# Substitutions in a minibinder against Kangiella soluble cytochrome b562

Target, soluble cytochrome b562: MNLLSKSLLAFIVTLSGTVYASEVRHYKGQDVNTVDEAIAVLKEYNPKLQALLESGELKPQDMGKIHEMTYSMENALKILEGSLKITQRNLEELHLSSERMETEKAKIYGKLYLDDAAFYTDKK

Starting minibinder, 73 residues: NNMGKWVMGLYYLLEGLKAGIDEAKAQGDTKKVAALEKVEWDQAKARAATDSNDEKERIVADSMKQMQAVLAQ

Predicted structure:
């Protein structure tokens, strides 16, 4: 085996290991840990889903692709749900602190609400 | 202004704090209520005082440990 053959074999083994590890991770979906990552996942996968749906014929292998993609998309939506729930809770704490005349709490939760809500209200 | 890696940890922390406070109130355990409310307030103040996502991750992780320690009492 010459140097070129050894390099090709190492490349194939590396690709197989990388693909296998990626497929195992994608069986449960991509890890999504941030709101920016969640949006990026949806931006990547939505056009792929649209293309499959527009092809007209959803063969079993197409349905399998859709099934695999939805794990990552669900992980992304879970992050967005969590961020919205946090934002809602900060707003509730602001509401309660204003009702109770708790000025320091109102300033803290008001800042936290505005920081979180900026994701939804600012153009990106 | 963007929510970093701490989002899901914070969500679980806040859910755990709410559930723990509600349970402690139902049991009349006012000391545990106060301890859990302190964890809630301290993490809110600390998160409001920083723009660093790394620092927010640390705050959430530390607060989770504090909550778990109170709940184990």
């Amino acid at each position: 085996m010459n140097l070129l053959s050894k390099s090709l074999l190492a490349f194939i083994v590396t690709l197989s290991g990388t693909v296998y590890a990626s497929e195992v991770r994608h069986y449960k979906g991509q890890d999504v840990n941030t709101v920016d990552e969640a949006i990026a996942v949806l931006k990547e996968y939505n056009p792929k889903l649209q293309a499959l749906l527009e092809s007209g014929e959803l063969k079993p292998q197409d349905m399998g692709k859709i099934h695999e993609m939805t794990y990552s998309m669900e992980n992304a939506l879970k992050i967005l749900e969590g961020s919205l729930k946090i934002t809602q809770r900060n707003l509730e704490e602001l509401h309660l602190s204003s009702e109770r005349m708790e000025t320091e709490k109102a300033k803290i939760y008001g800042k936290l609400y505005l920081d979180d809500a900026a994701f939804y209200t600012d153009k990106k | 202004n963007n929510m970093g890696k701490w989002v899901m940890g914070l969500y679980y922390l806040l859910e755990g704090l709410k559930a723990g406070i509600d349970e402690a109130k139902a049991q009349g355990d006012t000391k545990k209520v106060a301890a859990l409310e302190k964890v809630e307030w301290d993490q809110a103040k600390a998160r409001a005082a920083t723009d660093s996502n790394d620092e927010k991750e640390r705050i959430v992780a530390d607060s989770m440990k504090q909550m778990q320690a109170v709940l184990a009492q």

The site was mostly helical. The binder's N-terminal loop lay against target Asn33, Val35 and Asp36, its helix 1 ran along target Lys78 to Arg89, and its helix 2 covered target Ile108, Tyr109 and Leu112. All structures and binding effects here came from computation, not experiment.

## Helix 2 and the N-terminal loop

The first mutant combined A44V and K45E in helix 2, where Ala44 had rested on target Tyr109 and Lys45 on target Ile108. The pair was predicted to weaken binding. The pose shifted, and although Val44 still met Tyr109, Glu45 lost Ile108 and sat near target Glu104, suggesting charge repulsion.

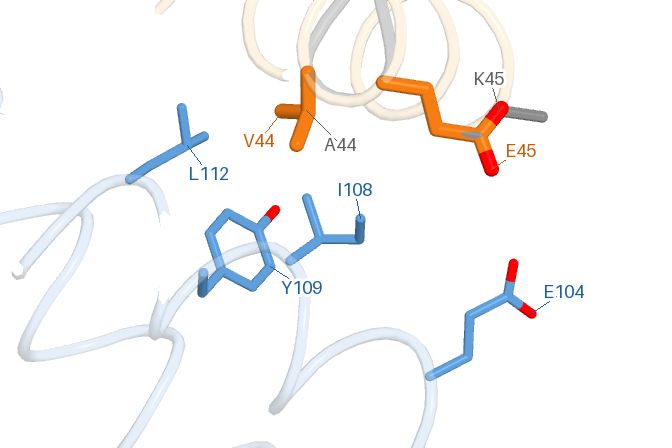
A44V and K45E near target Glu104, Ile108, Tyr109 and Leu112, with old side chains gray, new ones orange and target residues blue. Each close-up shows one of several predicted models, with close polar atoms joined by dashes; the description keeps to bonds found in a majority of the models.

M3L and K5R altered the loop, where Met3 had nestled among target Val35, Ser83 and Ile86 and Lys5 had touched target Asn33. This mutant was expected to be a weaker binder than the start. Leu3 found no stable contact, and Arg5 only grazed target Tyr20. Branched leucine may have lacked methionine's reach.

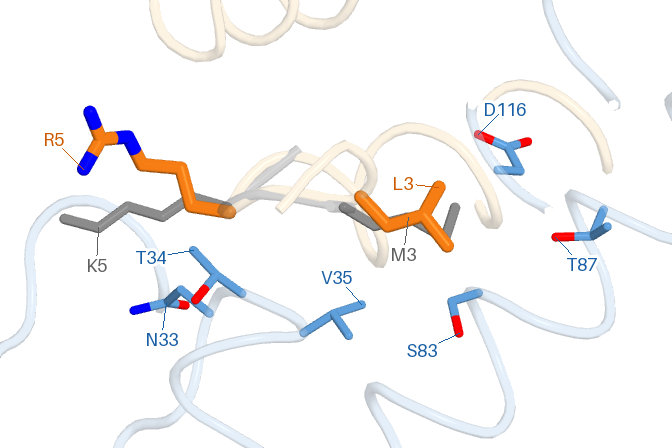
M3L and K5R beside target Asn33, Val35 and Ser83.

N2F replaced a loop residue lying against target Asp36, while M8Q replaced a helix 1 residue against target Lys78 and Ile79. Together they were predicted to diminish binding. Phe2 merely brushed target Ala118 and Phe119. Gln8 kept Ile79, reached target Tyr20 and hydrogen-bonded to target Glu23, which perhaps did not repay the loss of a nonpolar side chain.

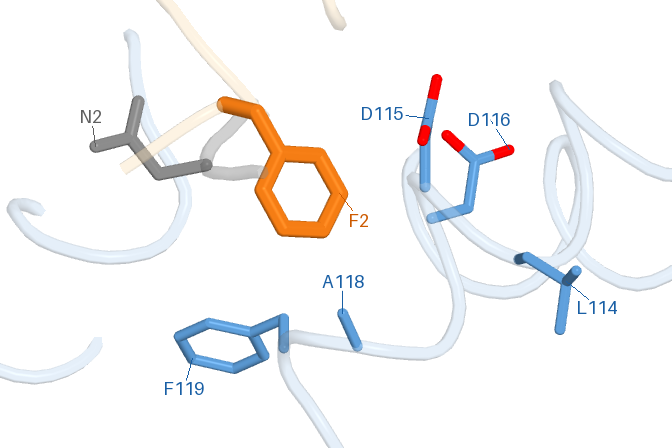
N2F near target Ala118 and Phe119.

Next came N1Q and K45A. Binder Asn1 had skimmed target Ala118 and Phe119, and Lys45 had leaned on target Ile108. The combination was predicted to be damaging. No reliable bound arrangement emerged, so the new contacts and the cause remained uncertain.

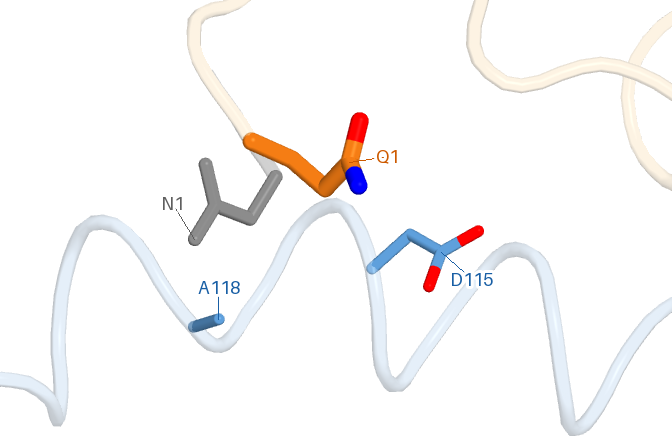
N1Q, overlaid on the earlier pose, near target Asp115 and Ala118.

M3Y was paired with Y11T, changing the methionine at target Val35, Ser83 and Ile86 and the helix 1 tyrosine across target Gly82, Lys85 and Ile86. Weaker binding was predicted. Tyr3 hydrogen-bonded to target Asp116 but left Ser83 and Ile86, while the shorter Thr11 lost Lys85. Lost packing probably outweighed the polar gains.

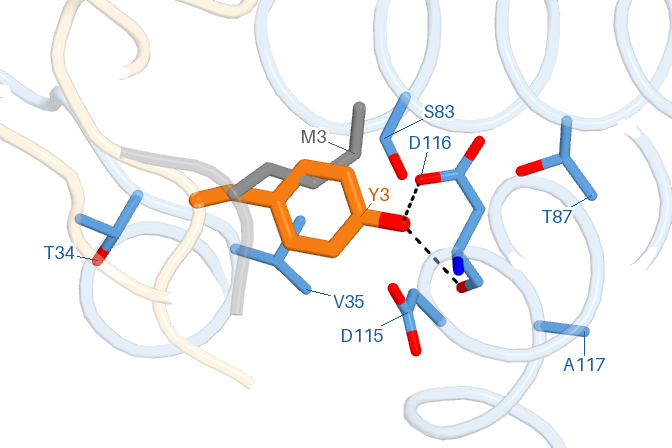
M3Y among target Thr34, Val35 and Asp116.

N2S changed the loop residue beside target Asp36, and Q68K a helix 3 residue with no lasting contact. These were predicted to strengthen binding, and the mutant replaced the start as the current lead. Ser2 hydrogen-bonded to Asp36 and touched target Val35, while Lys68 grazed target Leu9, Ile12 and Ser16. The small hydroxyl side chain may have secured the loop, although binder Glu40 lost its salt bridge to target Arg89 and neither substitution was tested alone.

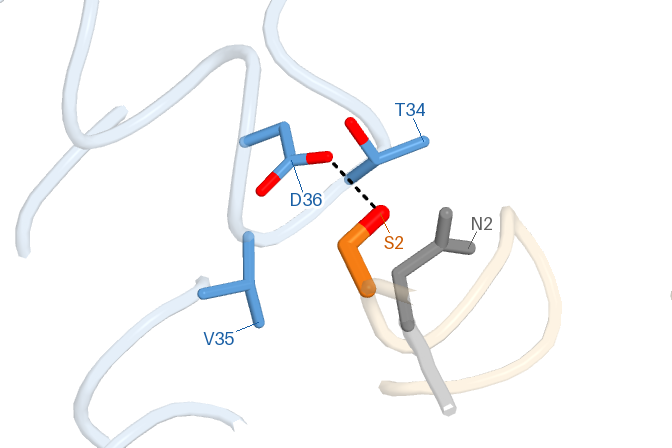
N2S beside target Thr34, Val35 and Asp36.

## The helices around target Arg89 and Leu112

K18Q and E23H both fell in helix 1, where Lys18 had lightly touched target Arg89 and Glu23 had rested on target Leu4. They were predicted to be tolerated, with binding about level with the current lead, and were not kept. Gln18 hydrogen-bonded to Arg89, but binder Leu14 lost its backbone hydrogen bond to that residue and His23 had no steady partner. Gains and losses may have cancelled.

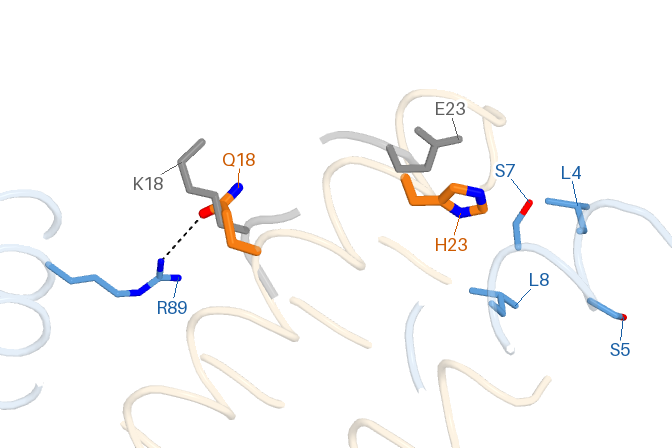
E23H and K18Q with target Leu4, Ser5 and Arg89.

R47M replaced a helix 2 arginine lying on target Leu112, and Q66K a helix 3 glutamine without a regular partner. The pair was predicted to boost binding, and both were carried forward. Met47 only brushed Leu112, and Lys66 stayed unengaged. Elsewhere, binder Glu40 regained its salt bridge to target Arg89, binder Leu14 met target Ile86 and binder Met64 met target Ser16, though hydrogen bonds to target Arg89 and Tyr109 disappeared. The benefit was possibly indirect.

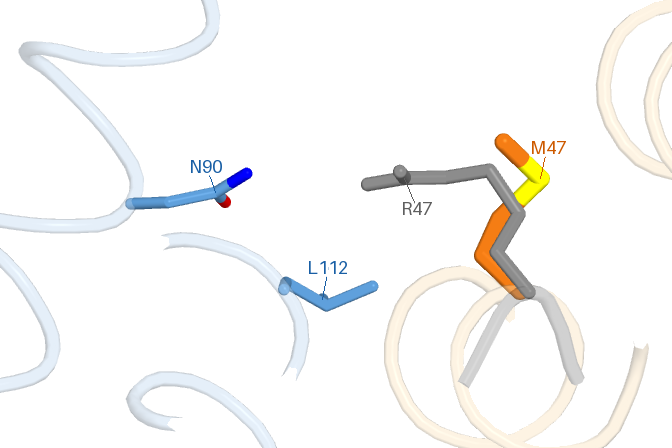
R47M near target Asn90 and Leu112.

## The loop's edge, helix 2 and helix 3

G4A and K5N changed loop residues that had each skimmed target Asn33 and Thr34. This mutant was expected to be a weaker binder than the current lead. Both new residues made only faint contacts, the pose moved, and binder Met3 lost target Val35 and Ser83. Glycine's backbone freedom may have helped seat the loop.

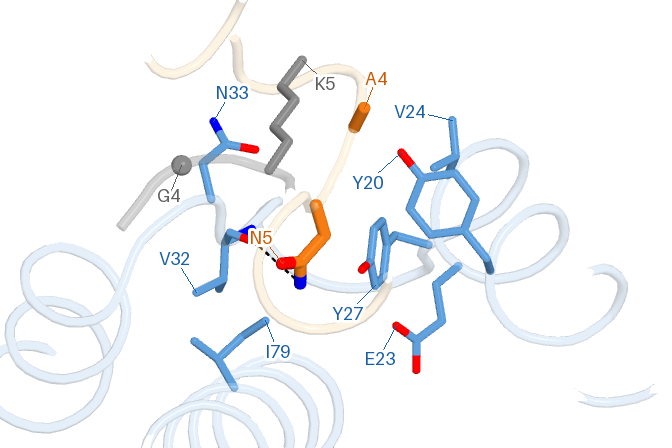
K5N and G4A near target Tyr20, Glu23 and Asn33.

E40P removed the helix 2 glutamate paired with target Arg89, and L71P a helix 3 leucine just reaching target Leu9. The prolines were predicted to be damaging. The salt bridge vanished, Pro71 held no contact, and the binder shifted, drawing its Tyr11 and Leu14 off target Ile86. Proline lacks a backbone amide hydrogen and may have distorted either helix.

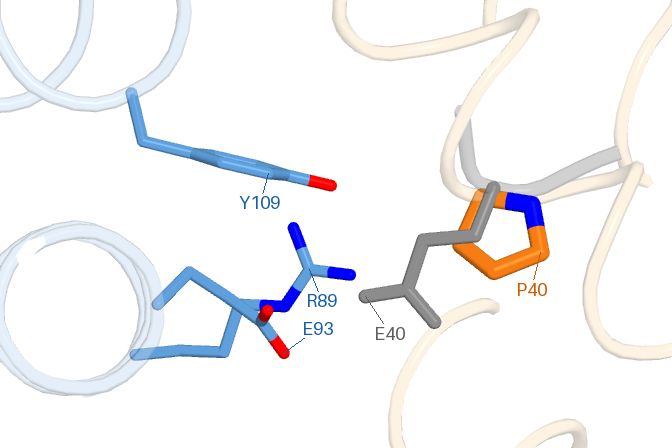
E40P near target Arg89, Glu93 and Tyr109.

N53Q and M67L altered helix 3 positions that had no consistent target contact. Stronger binding was predicted, making this mutant the current lead. Gln53 remained free of the target, Leu67 grazed target Val13, binder Leu71 settled on target Leu9, and binder Val7 exchanged target Gly82 for Ile79. Better nonpolar packing was plausible, but these small changes did not clearly explain the result.

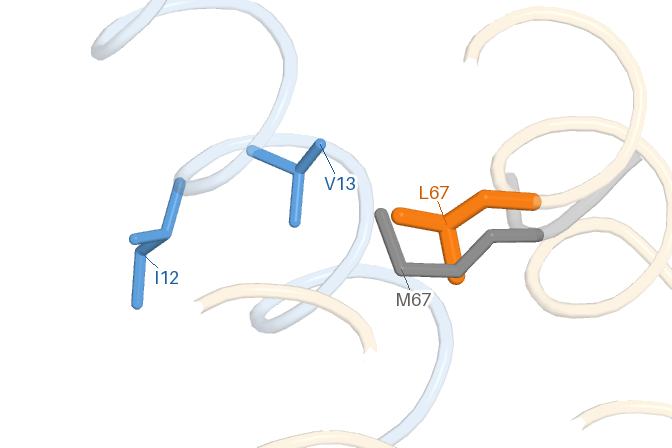
M67L beside target Ile12 and Val13.

## Helix 1 and the loop at target Val35

M8Y replaced the methionine against target Tyr20, Lys78 and Ile79, while L71F replaced the leucine on target Leu9. They were predicted to weaken binding greatly. Tyr8 hydrogen-bonded to the Lys78 backbone but lost Tyr20 and Ile79, and Phe71 only skimmed target Leu8. Binder Ser2 also lost its bond to target Asp36. The rigid rings may have fitted poorly where aliphatic chains had sat.

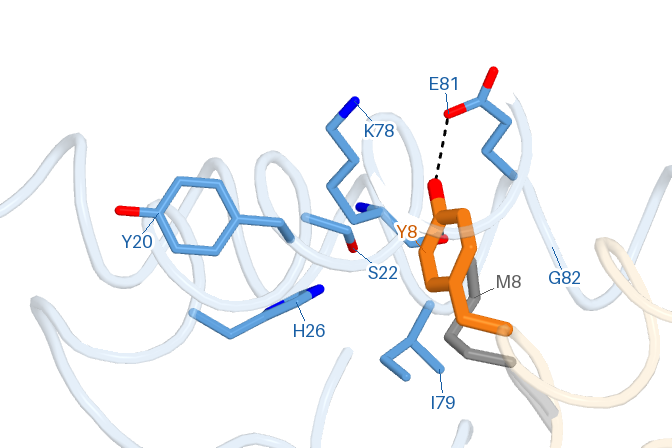
M8Y among target Tyr20, Lys78 and Ile79.

M3Y was then combined with Q27N. In the current lead, Met3 shared a backbone hydrogen bond with target Val35 and contacted target Val35, Ser83, Ile86 and Asp116, while Gln27 in helix 1 brushed target Asn2 and Ser5. A far weaker binder was expected. Tyr3 hydrogen-bonded to Asp116 and reached target Phe119 but lost Ile86 and the backbone bond, and Asn27 had no stable contact. The ring probably displaced the loop.

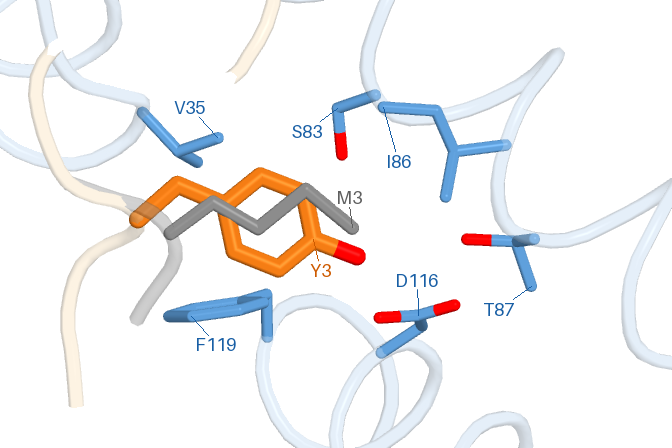
M3Y with target Val35, Ile86, Asp116 and Phe119.

M3R changed the same methionine, alongside L10A at a helix 1 leucine on target Ile86. This pair was predicted to diminish binding sharply. Arg3 kept the backbone bond to target Val35, hydrogen-bonded to target Ser83 and formed a salt bridge with target Asp116, but lost Ile86. Ala10 still touched Ile86. The cost of burying a charge, or thinner nonpolar cover on Ile86, may have outweighed the new bonds.

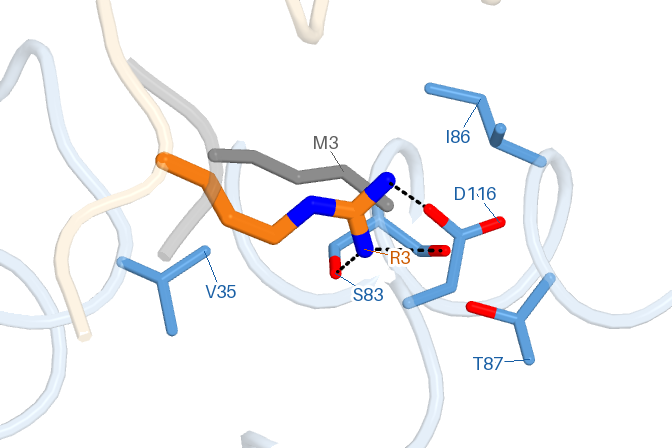
M3R among target Val35, Ser83, Ile86 and Asp116.

Another mutant joined M3Y, at the target Val35 contact, with L14I, where the helix 1 leucine had touched target Arg89 and made a backbone hydrogen bond to it. The combination was predicted to be severely damaging. Tyr3 only grazed target Asn33 and Thr34, while Ile14 contacted target Ile86 and Arg89 without that bond. Binder Ser2 lost its contacts too, suggesting a loosened loop.

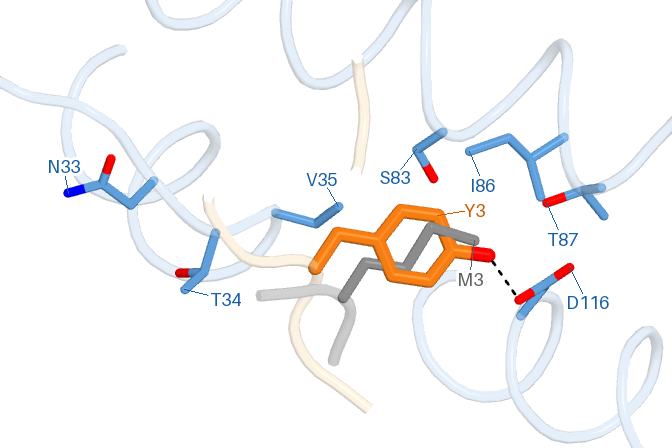
M3Y near target Asn33, Thr34 and Val35.

M3T and G4T replaced the methionine bonded to target Val35 and the glycine skimming target Asn33 and Thr34. Much weaker binding was predicted. The pose changed, Thr3 had no steady partner, Thr4 just reached target Glu23, and binder Ser2 left target Val35 and Asp36. Short, beta-branched residues probably supplied neither the reach nor the flexibility of the originals.

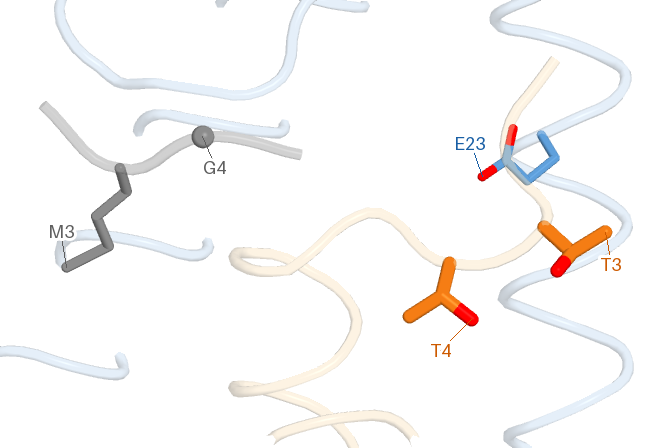
M3T and G4T with target Glu23.

## The whole interface

The best design carried N2S, R47M, N53Q, Q66K, M67L and Q68K. It was expected to be a far stronger binder than the start, and its interface was modelled with confidence.

Final minibinder: NSMGKWVMGLYYLLEGLKAGIDEAKAQGDTKKVAALEKVEWDQAKAMAATDSQDEKERIVADSMKKLKAVLAQ

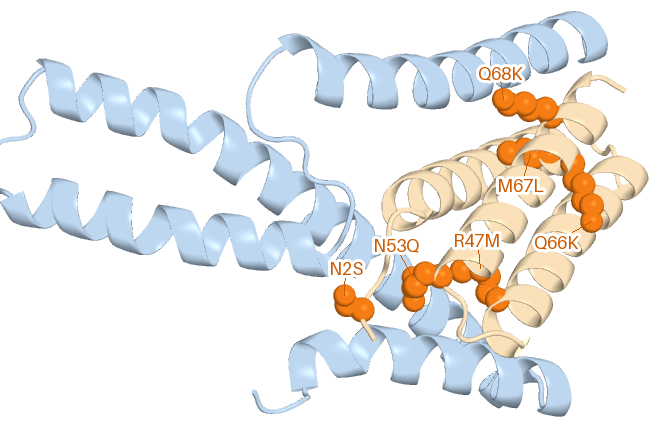
The final complex, with the target pale blue, the binder pale orange and side chains that differ from the start as orange spheres.

Because substitutions came in pairs, preferences at single positions remained inferences. The predictions favored a loop held against target Val35 and Asp36, with a small hydrogen-bonding residue at binder position 2, glycine at 4, and flexible, nonpolar methionine at 3 reaching target Ile86. Every mutant with leucine, tyrosine, arginine or threonine at position 3 fared worse.

Along helix 1, the favored design kept hydrophobic Val7, Met8, Leu10, Tyr11 and Leu14 against the target's Lys78 to Arg89 stretch. Helix 2 supplied acidic Glu40 for target Arg89, while its aromatic Trp41, small Ala44 and Ala48, and long Lys45 covered the patch around target Ile108, Tyr109 and Leu112. Helix 3 offered aliphatic Leu67 and Leu71 toward target Val13 and Leu9.

The predictions disfavored mutants with helical prolines, an acid near target Glu104, or aromatic rings at binder positions 2, 3, 8 and 71. Above all, they favored preserving the packing of binder Met3 and Met8 over trading it for new hydrogen bonds or a salt bridge.